The binder, a nanobody, covered a surface near the N-terminus of the target transferase sequence, made mostly of loops and mixing hydrophobic side chains with polar groups.

Target sequence: MIAKTAIIHPNVKLGENVTIEDYCIIGSPFKDFNNEETIIGDNAIIRSHTVIYAGNKIGNNFHTGNKANIRELNTIGNNVSIGTLSVVEHHIIIEDDVRIHTQAFIPEYSVLKKNCWIGPNVAMANAKFPKHPEAKKGLLGPTIEENAKIGANATIMPGLTIGKNSLVGAGSVVTKDVPEGIVVAGNPAQILKTIHY

Starting nanobody: DVQLVESGGGLVQAGGSLRLSCAASGFDFNTLNEYWGRQAPGKGREWVSFIHPVLGFIAYASSVKGRFTISRDNAKNTLYLQMNNLKPEDTALYYCAKRTVIPGRLRVSWGQGTQVTVSS

In silico complex, binder last:
């Protein structure tokens, strides 16, 4: 079911069995837009008031919550979900089976590897020195490695790598890379233990 | 089915104006939006402007914003493109399109187009 109140810009290609609810905007132009194609695969469910900018390449079984905002030029795999009120910036790679929960912020140039889990209200910072004249030159999104889990309300400082199979405890402020298979928690986050999945 | 017929193209001097029309006939159920596109010689197709009839949302490509105006006459089931301050780079085949909702996807219908040639 594609709602008549959805605004679907011209260069959007949809697969089969797609649901787009009321007041979605799909394929929005951005600064320096040059007619980039937007592709969404089969079986997508895009909940109401979601905005997806142009140039996104999205696989099959894509799901959003309500009021998700996905900026331009991302590559998003299969079976990805992006929760209610979450913001995904631009030039991001999201691999298969990634789940992003409610009200998360994913900054530009992030990499979210297969099957990682981003809890609600997670904020990933993109600048170490806000308002510094060169702040944009230092913008780095984090890399969230395969199967890593980020607990609710955690803060991830710019440019960090969150290791494969690691866990960031809820409410943590992560200031250093997290090694593979390690649980961290606290502000600043500290190593608590090694985990085995 | 919807049939779309464009008209109003022609030869015009740079700085001039043209008004394109797109008359639609047939059933117009489940129309989501309408737009104008164009294709210049040796170039790919690009969209120019579109209108969402239910919401009244209108958008323009950056290359034509401020010079072109899309409008609709619902009584005549006709889409218009007023083109002002035309430039040689606006030379193209202009076509209109309608997108309609069918179960689980969109269907697009478009006309054959009308030629606009802008001389320098």
């Amino acid at each position: 079911m594609i709602a008549k109140t959805a605004i679907i810009h011209p260069n959007v290609k949809l697969g089969e069995n797609v649901t787009i609810e009321d007041y979605c905007i799909i394929g929005s132009p951005f600064k320096d837009f040059n007619n980039e194609e937007t592709i969404i695969g089969d079986n997508a469910i895009i909940r109401s008031h979601t905005v997806i900018y142009a140039g996104n390449k999205i696989g099959n079984n894509f799901h959003t919550g309500n009021k998700a905002n996905i900026r331009e030029l991302n590559t998003i795999g299969n079976n990805v979900s992006i929760g209610t009120l979450s913001v995904v910036e631009h030039h991001i790679i999201i691999e298969d089976d990634v789940r992003i929960h409610t009200q998360a912020f994913i900054p530009e140039y992030s990499v979210l590897k297969k099957n990682c889990w981003i809890g609600p209200n997670v904020a990933m910072a993109n600048a170490k020195f806000p308002k510094h004249p060169e702040a944009k030159k230092g913008l780095l999104g984090p890399t969230i490695e395969e199967n890593a889990k980020i607990g609710a309300n955690a803060t991830i400082m710019p440019g960090l790598t969150i290791g494969k199979n690691s866990l960031v405890g809820a409410g943590s402020v992560v200031t250093k890379d997290v090694p593979e298979g390690i649980v961290v928690a606290g502000n600043p986050a500290q190593i608590l233990k090694t985990i085995h999945y | 089915d919807v049939q779309l017929v464009e008209s109003g193209g022609g030869l015009v001097q740079a700085g001039g104006s043209l008004r394109l029309s797109c008359a639609a006939s047939g059933f117009d159920f489940n129309t989501l939006n309408e737009y104008w596109g164009r294709q210049a010689p040796g170039k790919g197709r690009e969209w120019v402007s579109f209108i969402h009839p239910v919401l009244g949302f209108i958008a323009y490509a950056s290359s034509v914003k401020g010079r072109f105006t899309i409008s609709r006459d619902n009584a005549k089931n006709t889409l218009y493109l007023q083109m002002n301050n035309l430039k040689p780079e606006d030379t193209a085949l202009y076509y209109c399109a309608k997108r309609t909702v069918i179960p689980g996807r969109l269907r697009v219908s478009w006309g054959q187009g009308t030629q606009v040639t802008v001389s320098s």

All structures and changes in binding described here were predicted by a computational model, not observed in experiments. Residues are numbered sequentially along each chain, not by an antibody scheme. Each variant carried one mutation in the template, the best nanobody up to that point.

## Variant 1: F50S

The CDR2 mutation F50S ranked far worse than the starting template. Phe50 had rested against target Ile7 and Pro10, and with serine the model could not place the nanobody reliably. A small polar side chain probably could not cover this hydrophobic patch.

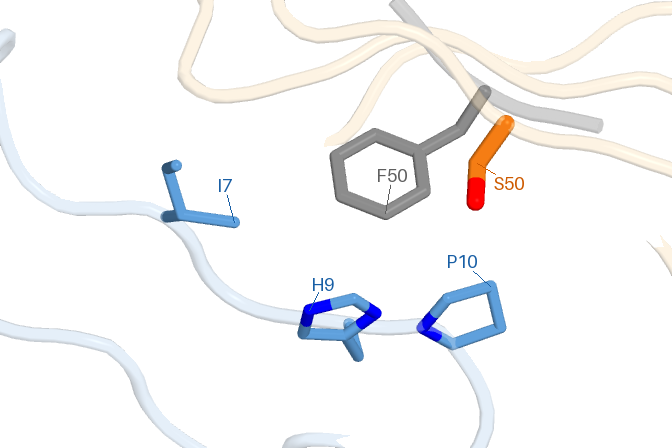
F50S is shown with the old side chain in gray, the new one in orange, and target Ile7, His9 and Pro10 in blue. Each close-up shows one of several predicted models, with close polar atoms joined by dashes; the text follows the consensus of the predictions, so the two can differ.

## Variant 2: H52Y

H52Y, also in CDR2, made binding less likely, by the model. His52 had hydrogen-bonded to the target backbone at Lys4 and Ala6 and touched Ile7. The variant gave no dependable binding geometry, perhaps because the larger ring did not fit so near that backbone.

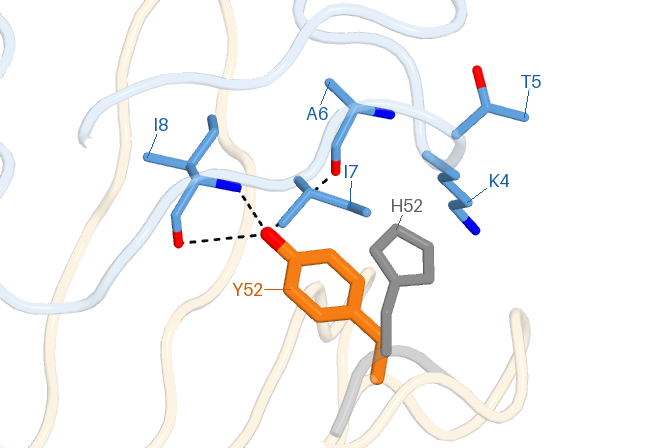
H52Y is shown beside target residues Lys4 through Ile8.

## Variant 3: H52Q

At the same position, H52Q ranked better and became the template. Glutamine kept the hydrogen bonds to target Lys4 and Ala6 and the contact with Ile7. Elsewhere, binder Val54 gained contact with target Lys4 and Thr5, and binder Arg99 with target Pro10. A flexible, neutral amide may have satisfied the same backbone groups while letting its neighbors settle closer.

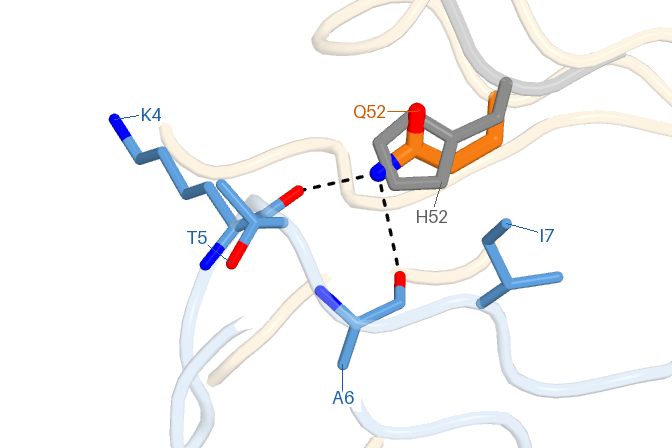
H52Q appears with target Lys4, Thr5, Ala6 and Ile7.

## Variant 4: F57Y

Adding a hydroxyl in CDR2 through F57Y raised the predicted likelihood of binding, and the mutation was carried forward with H52Q. The ring stayed against target Ile7 but left His9, while binder Val54 and Leu55 lost contact with target Thr5 and Tyr23, respectively. These changes did not explain the gain.

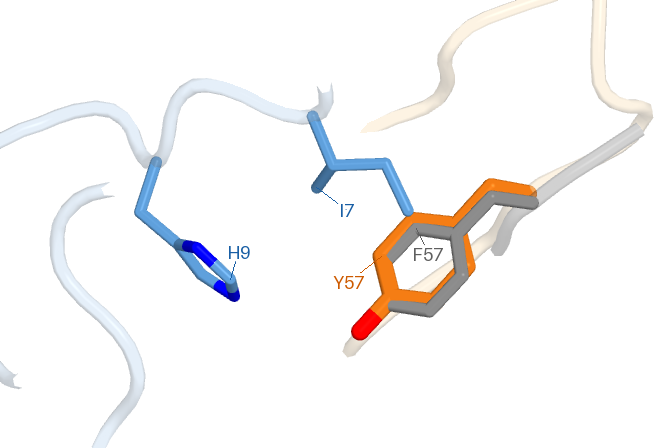
F57Y is shown next to target Ile7 and His9.

## Variant 5: N33E

In CDR1, N33E ranked about level with the template and was not kept. Like asparagine, glutamate hydrogen-bonded to the backbone of target Ile8, and it also leaned against that residue. Gains and losses elsewhere may have balanced: binder Arg99 traded its packing against target Ile8 for a bond to the Val12 backbone, and binder Asn30 lost its bond to target Lys4.

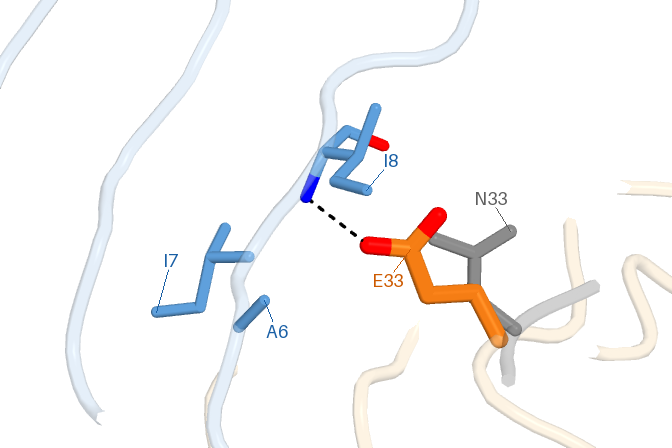
N33E appears with target Ala6, Ile7 and Ile8.

## Variant 6: I102V

The CDR3 mutation I102V left the ranking essentially unchanged, so the template stood. Neither side chain made lasting contact with the target, which probably explained why trimming a methyl group mattered little.

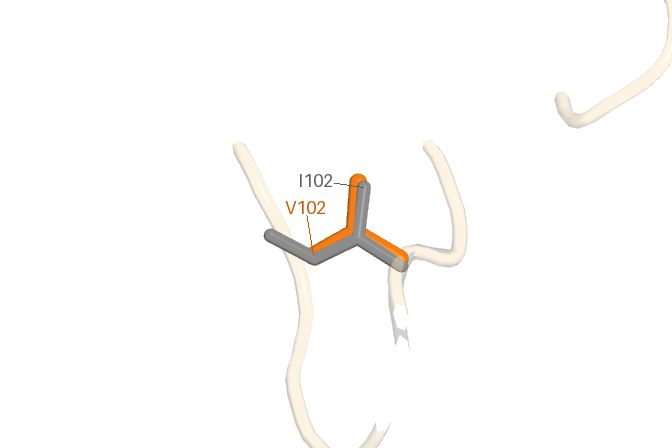
I102V is shown with no target residue near enough to draw.

## Variant 7: R99F

With R99F in CDR3, the nanobody ranked worse. Phenylalanine preserved the packing against target Ile8 and Pro10 but could not reproduce arginine's hydrogen bonds to the backbone of Ile8 and His9. The position appeared to need a hydrogen-bond donor as well as bulk.

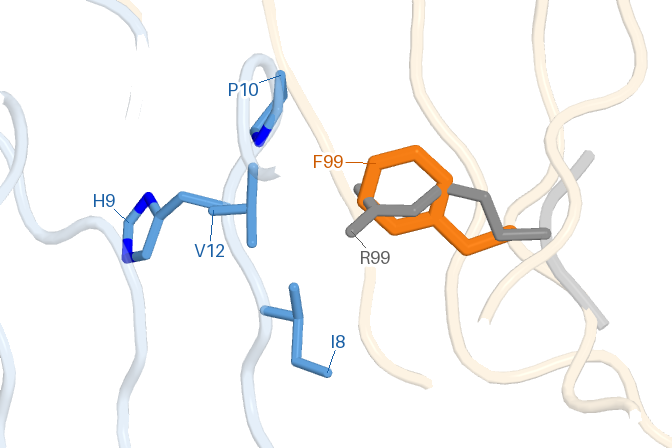
R99F is shown with target Ile8, His9, Pro10 and Val12.

## Variant 8: Y57Q

Y57Q made the nanobody far less likely to bind, by the model. Tyr57 had lain against target Ile7, and the glutamine variant had no reliably predicted arrangement on the target. A flexible polar chain was apparently a poor substitute for the flat ring.

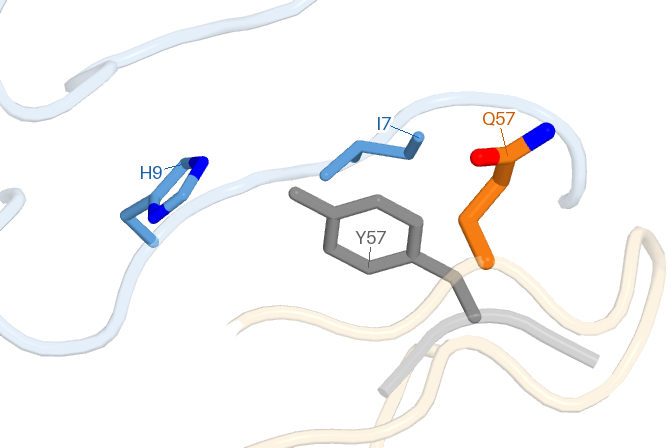
Y57Q appears beside target Ile7 and His9.

## Variant 9: Y57D

Y57D ranked far below the template, and its placement on the target was also uncertain. Short, charged aspartate is poorly suited to covering target Ile7. Taken together, the residues tried at binder position 57 suggested a need for an aromatic ring.

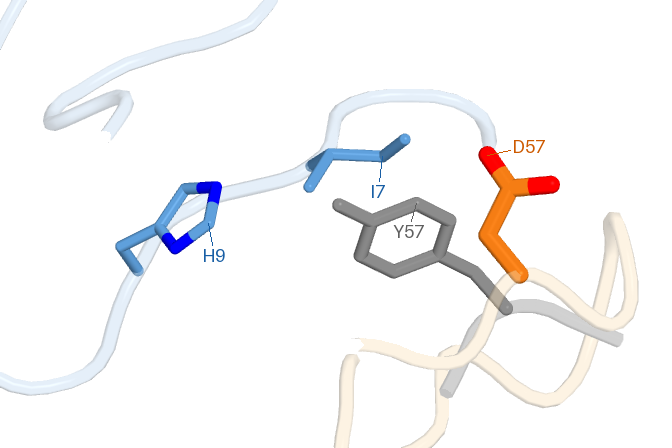
Y57D is shown with target Ile7 and His9.

## Variant 10: N33Y

Introducing a ring into CDR1 with N33Y produced a far worse ranking. Whereas Asn33 had bonded to the target backbone only at Ile8, tyrosine also bonded at Ala6 and Ile7 and pressed against Ile7 and Ile8. However, binder Leu32 and Arg99 both lost their packing against target Ile8. The bulky ring may have made its contacts by displacing more useful ones.

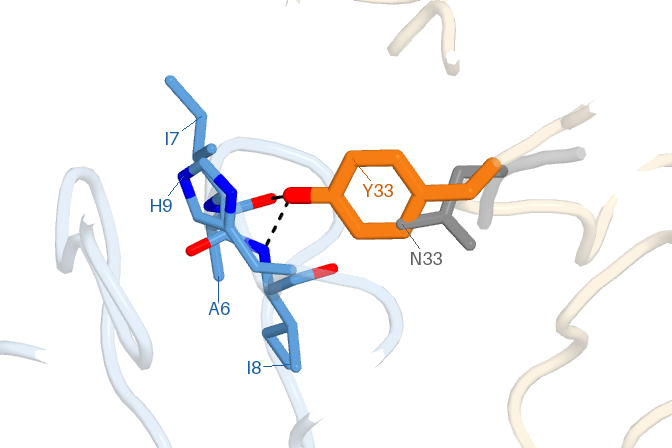
N33Y appears alongside target residues Ala6 through His9.

## Variant 11: T31Y

By the model, the CDR1 variant T31Y was about as likely to bind as the template, and it was not retained. Threonine and tyrosine each only grazed target Lys4. Although some contacts shifted elsewhere, the position seemed peripheral enough to accept a large side chain without benefit.

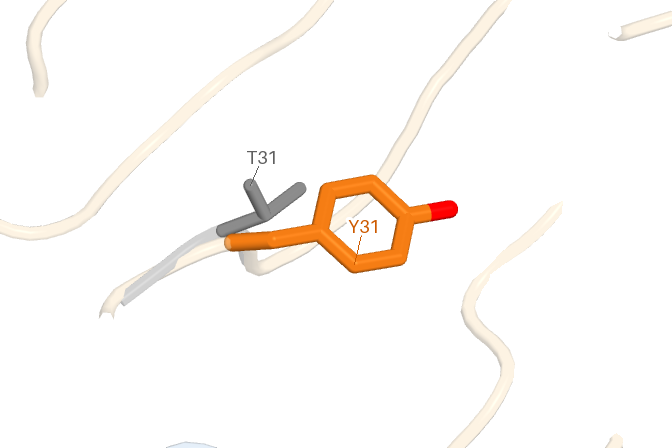
T31Y is shown without target residues, none being close enough to draw.

## Variant 12: Q52K

Q52K ranked far worse. Lysine kept the bonds to the target backbone at Lys4 and Ala6 and added packing along Thr5, Ala6 and Ile7, but binder Asn30 lost its bond to target Lys4, and binder Val54 its contact there. A positive charge may have been costly to bury, especially near a target lysine.

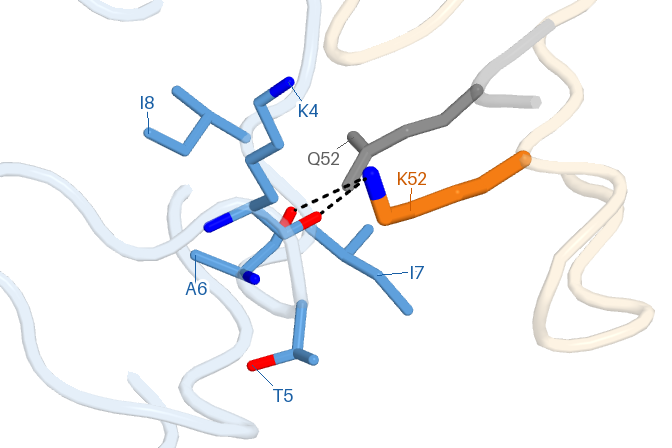
Q52K is shown beside target residues Lys4 through Ile8.

## Variant 13: L106Y

The model rated the CDR3 variant L106Y less likely to bind. Leu106 had nestled among target Ile2, Ile8 and Leu14. Of these, tyrosine retained only Leu14, adding a hydrogen bond to its backbone. Branched leucine probably fitted this hydrophobic cluster better than a ring with a polar tip.

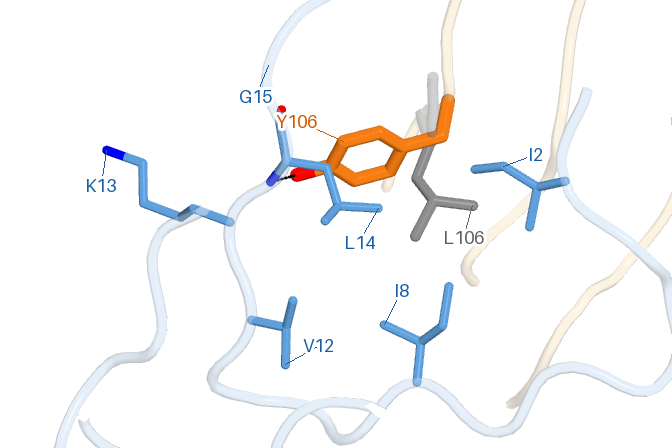
L106Y appears among target residues including Ile2, Ile8, Val12 and Leu14.

## Variant 14: V54Q

V54Q in CDR2 made no appreciable difference to the ranking and was not adopted. Glutamine lay against target Lys4 as valine had, suggesting that this contact did not depend on a hydrophobic residue.

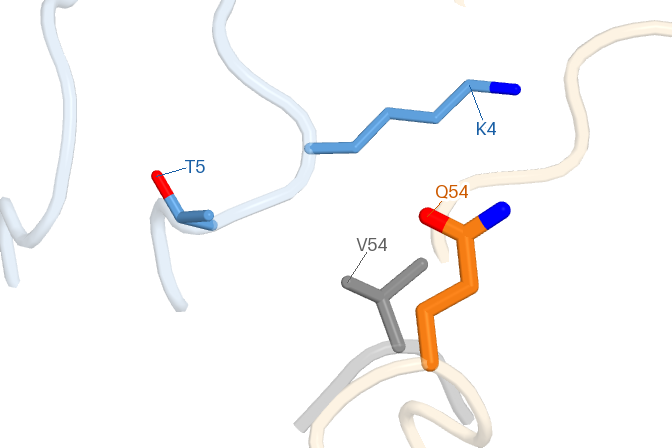
V54Q is shown with target Lys4 and Thr5.

## Variant 15: Y35W

The CDR1 mutation Y35W ranked better and entered the template. Tryptophan sat against target Pro10, as tyrosine had. Binder Trp47 gained contact with target His9 and Pro29, and binder Phe50 with target Ile8, although binder Asn30 lost its bond to target Lys4. The larger ring may have helped the neighboring aromatic residues fit more closely.

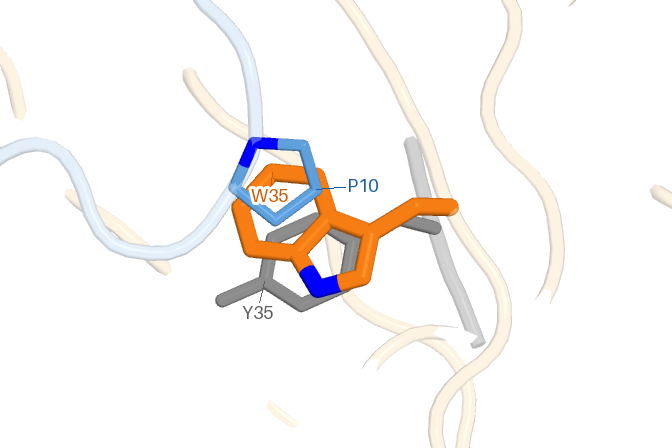
Y35W appears next to target Pro10.

## The final design

The best design combined H52Q, F57Y and Y35W and ranked far better than the starting nanobody. Its interface was predicted with confidence and included a hydrogen bond between binder Tyr57 and target His9.

Final nanobody: DVQLVESGGGLVQAGGSLRLSCAASGFDFNTLNEWWGRQAPGKGREWVSFIQPVLGYIAYASSVKGRFTISRDNAKNTLYLQMNNLKPEDTALYYCAKRTVIPGRLRVSWGQGTQVTVSS

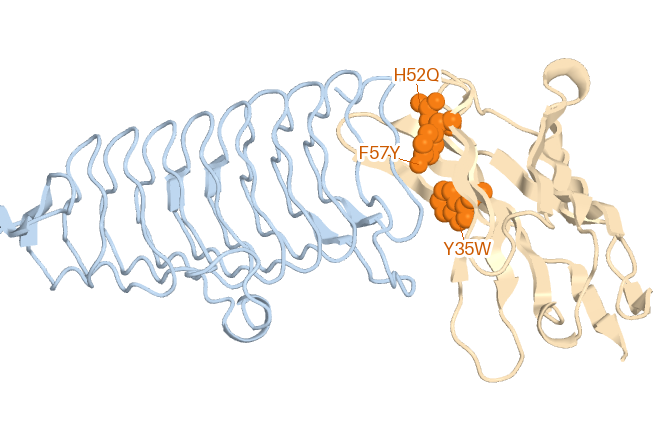
The final complex is shown with the target in pale blue, the binder in pale orange, and the side chains that differ from the start as orange spheres.

## What the predictions favored

The predictions favored an aromatic binder surface over target Ile7, His9 and Pro10, formed by Trp35, Phe50 and Tyr57 together with framework Trp47, which was not varied. They also favored side chains that hydrogen-bonded to the target backbone: neutral Gln52 for target Lys4 and Ala6, a modest polar residue such as Asn33 for target Ile8, and Arg99 for target Ile8 and His9. Aliphatic Leu106 suited the cluster around target Ile2 and Leu14, while binder positions 31, 54 and 102 tolerated the one mutation tried at each.

The changes to avoid, by the model, were replacing the rings at binder positions 50 and 57 with smaller polar groups, placing tyrosine at 33, 52 or 106, placing lysine at 52, and removing the hydrogen-bond donor at 99. Extra contacts alone did not make predicted binding more likely; the size and charge of the side chain also appeared to need to suit the site.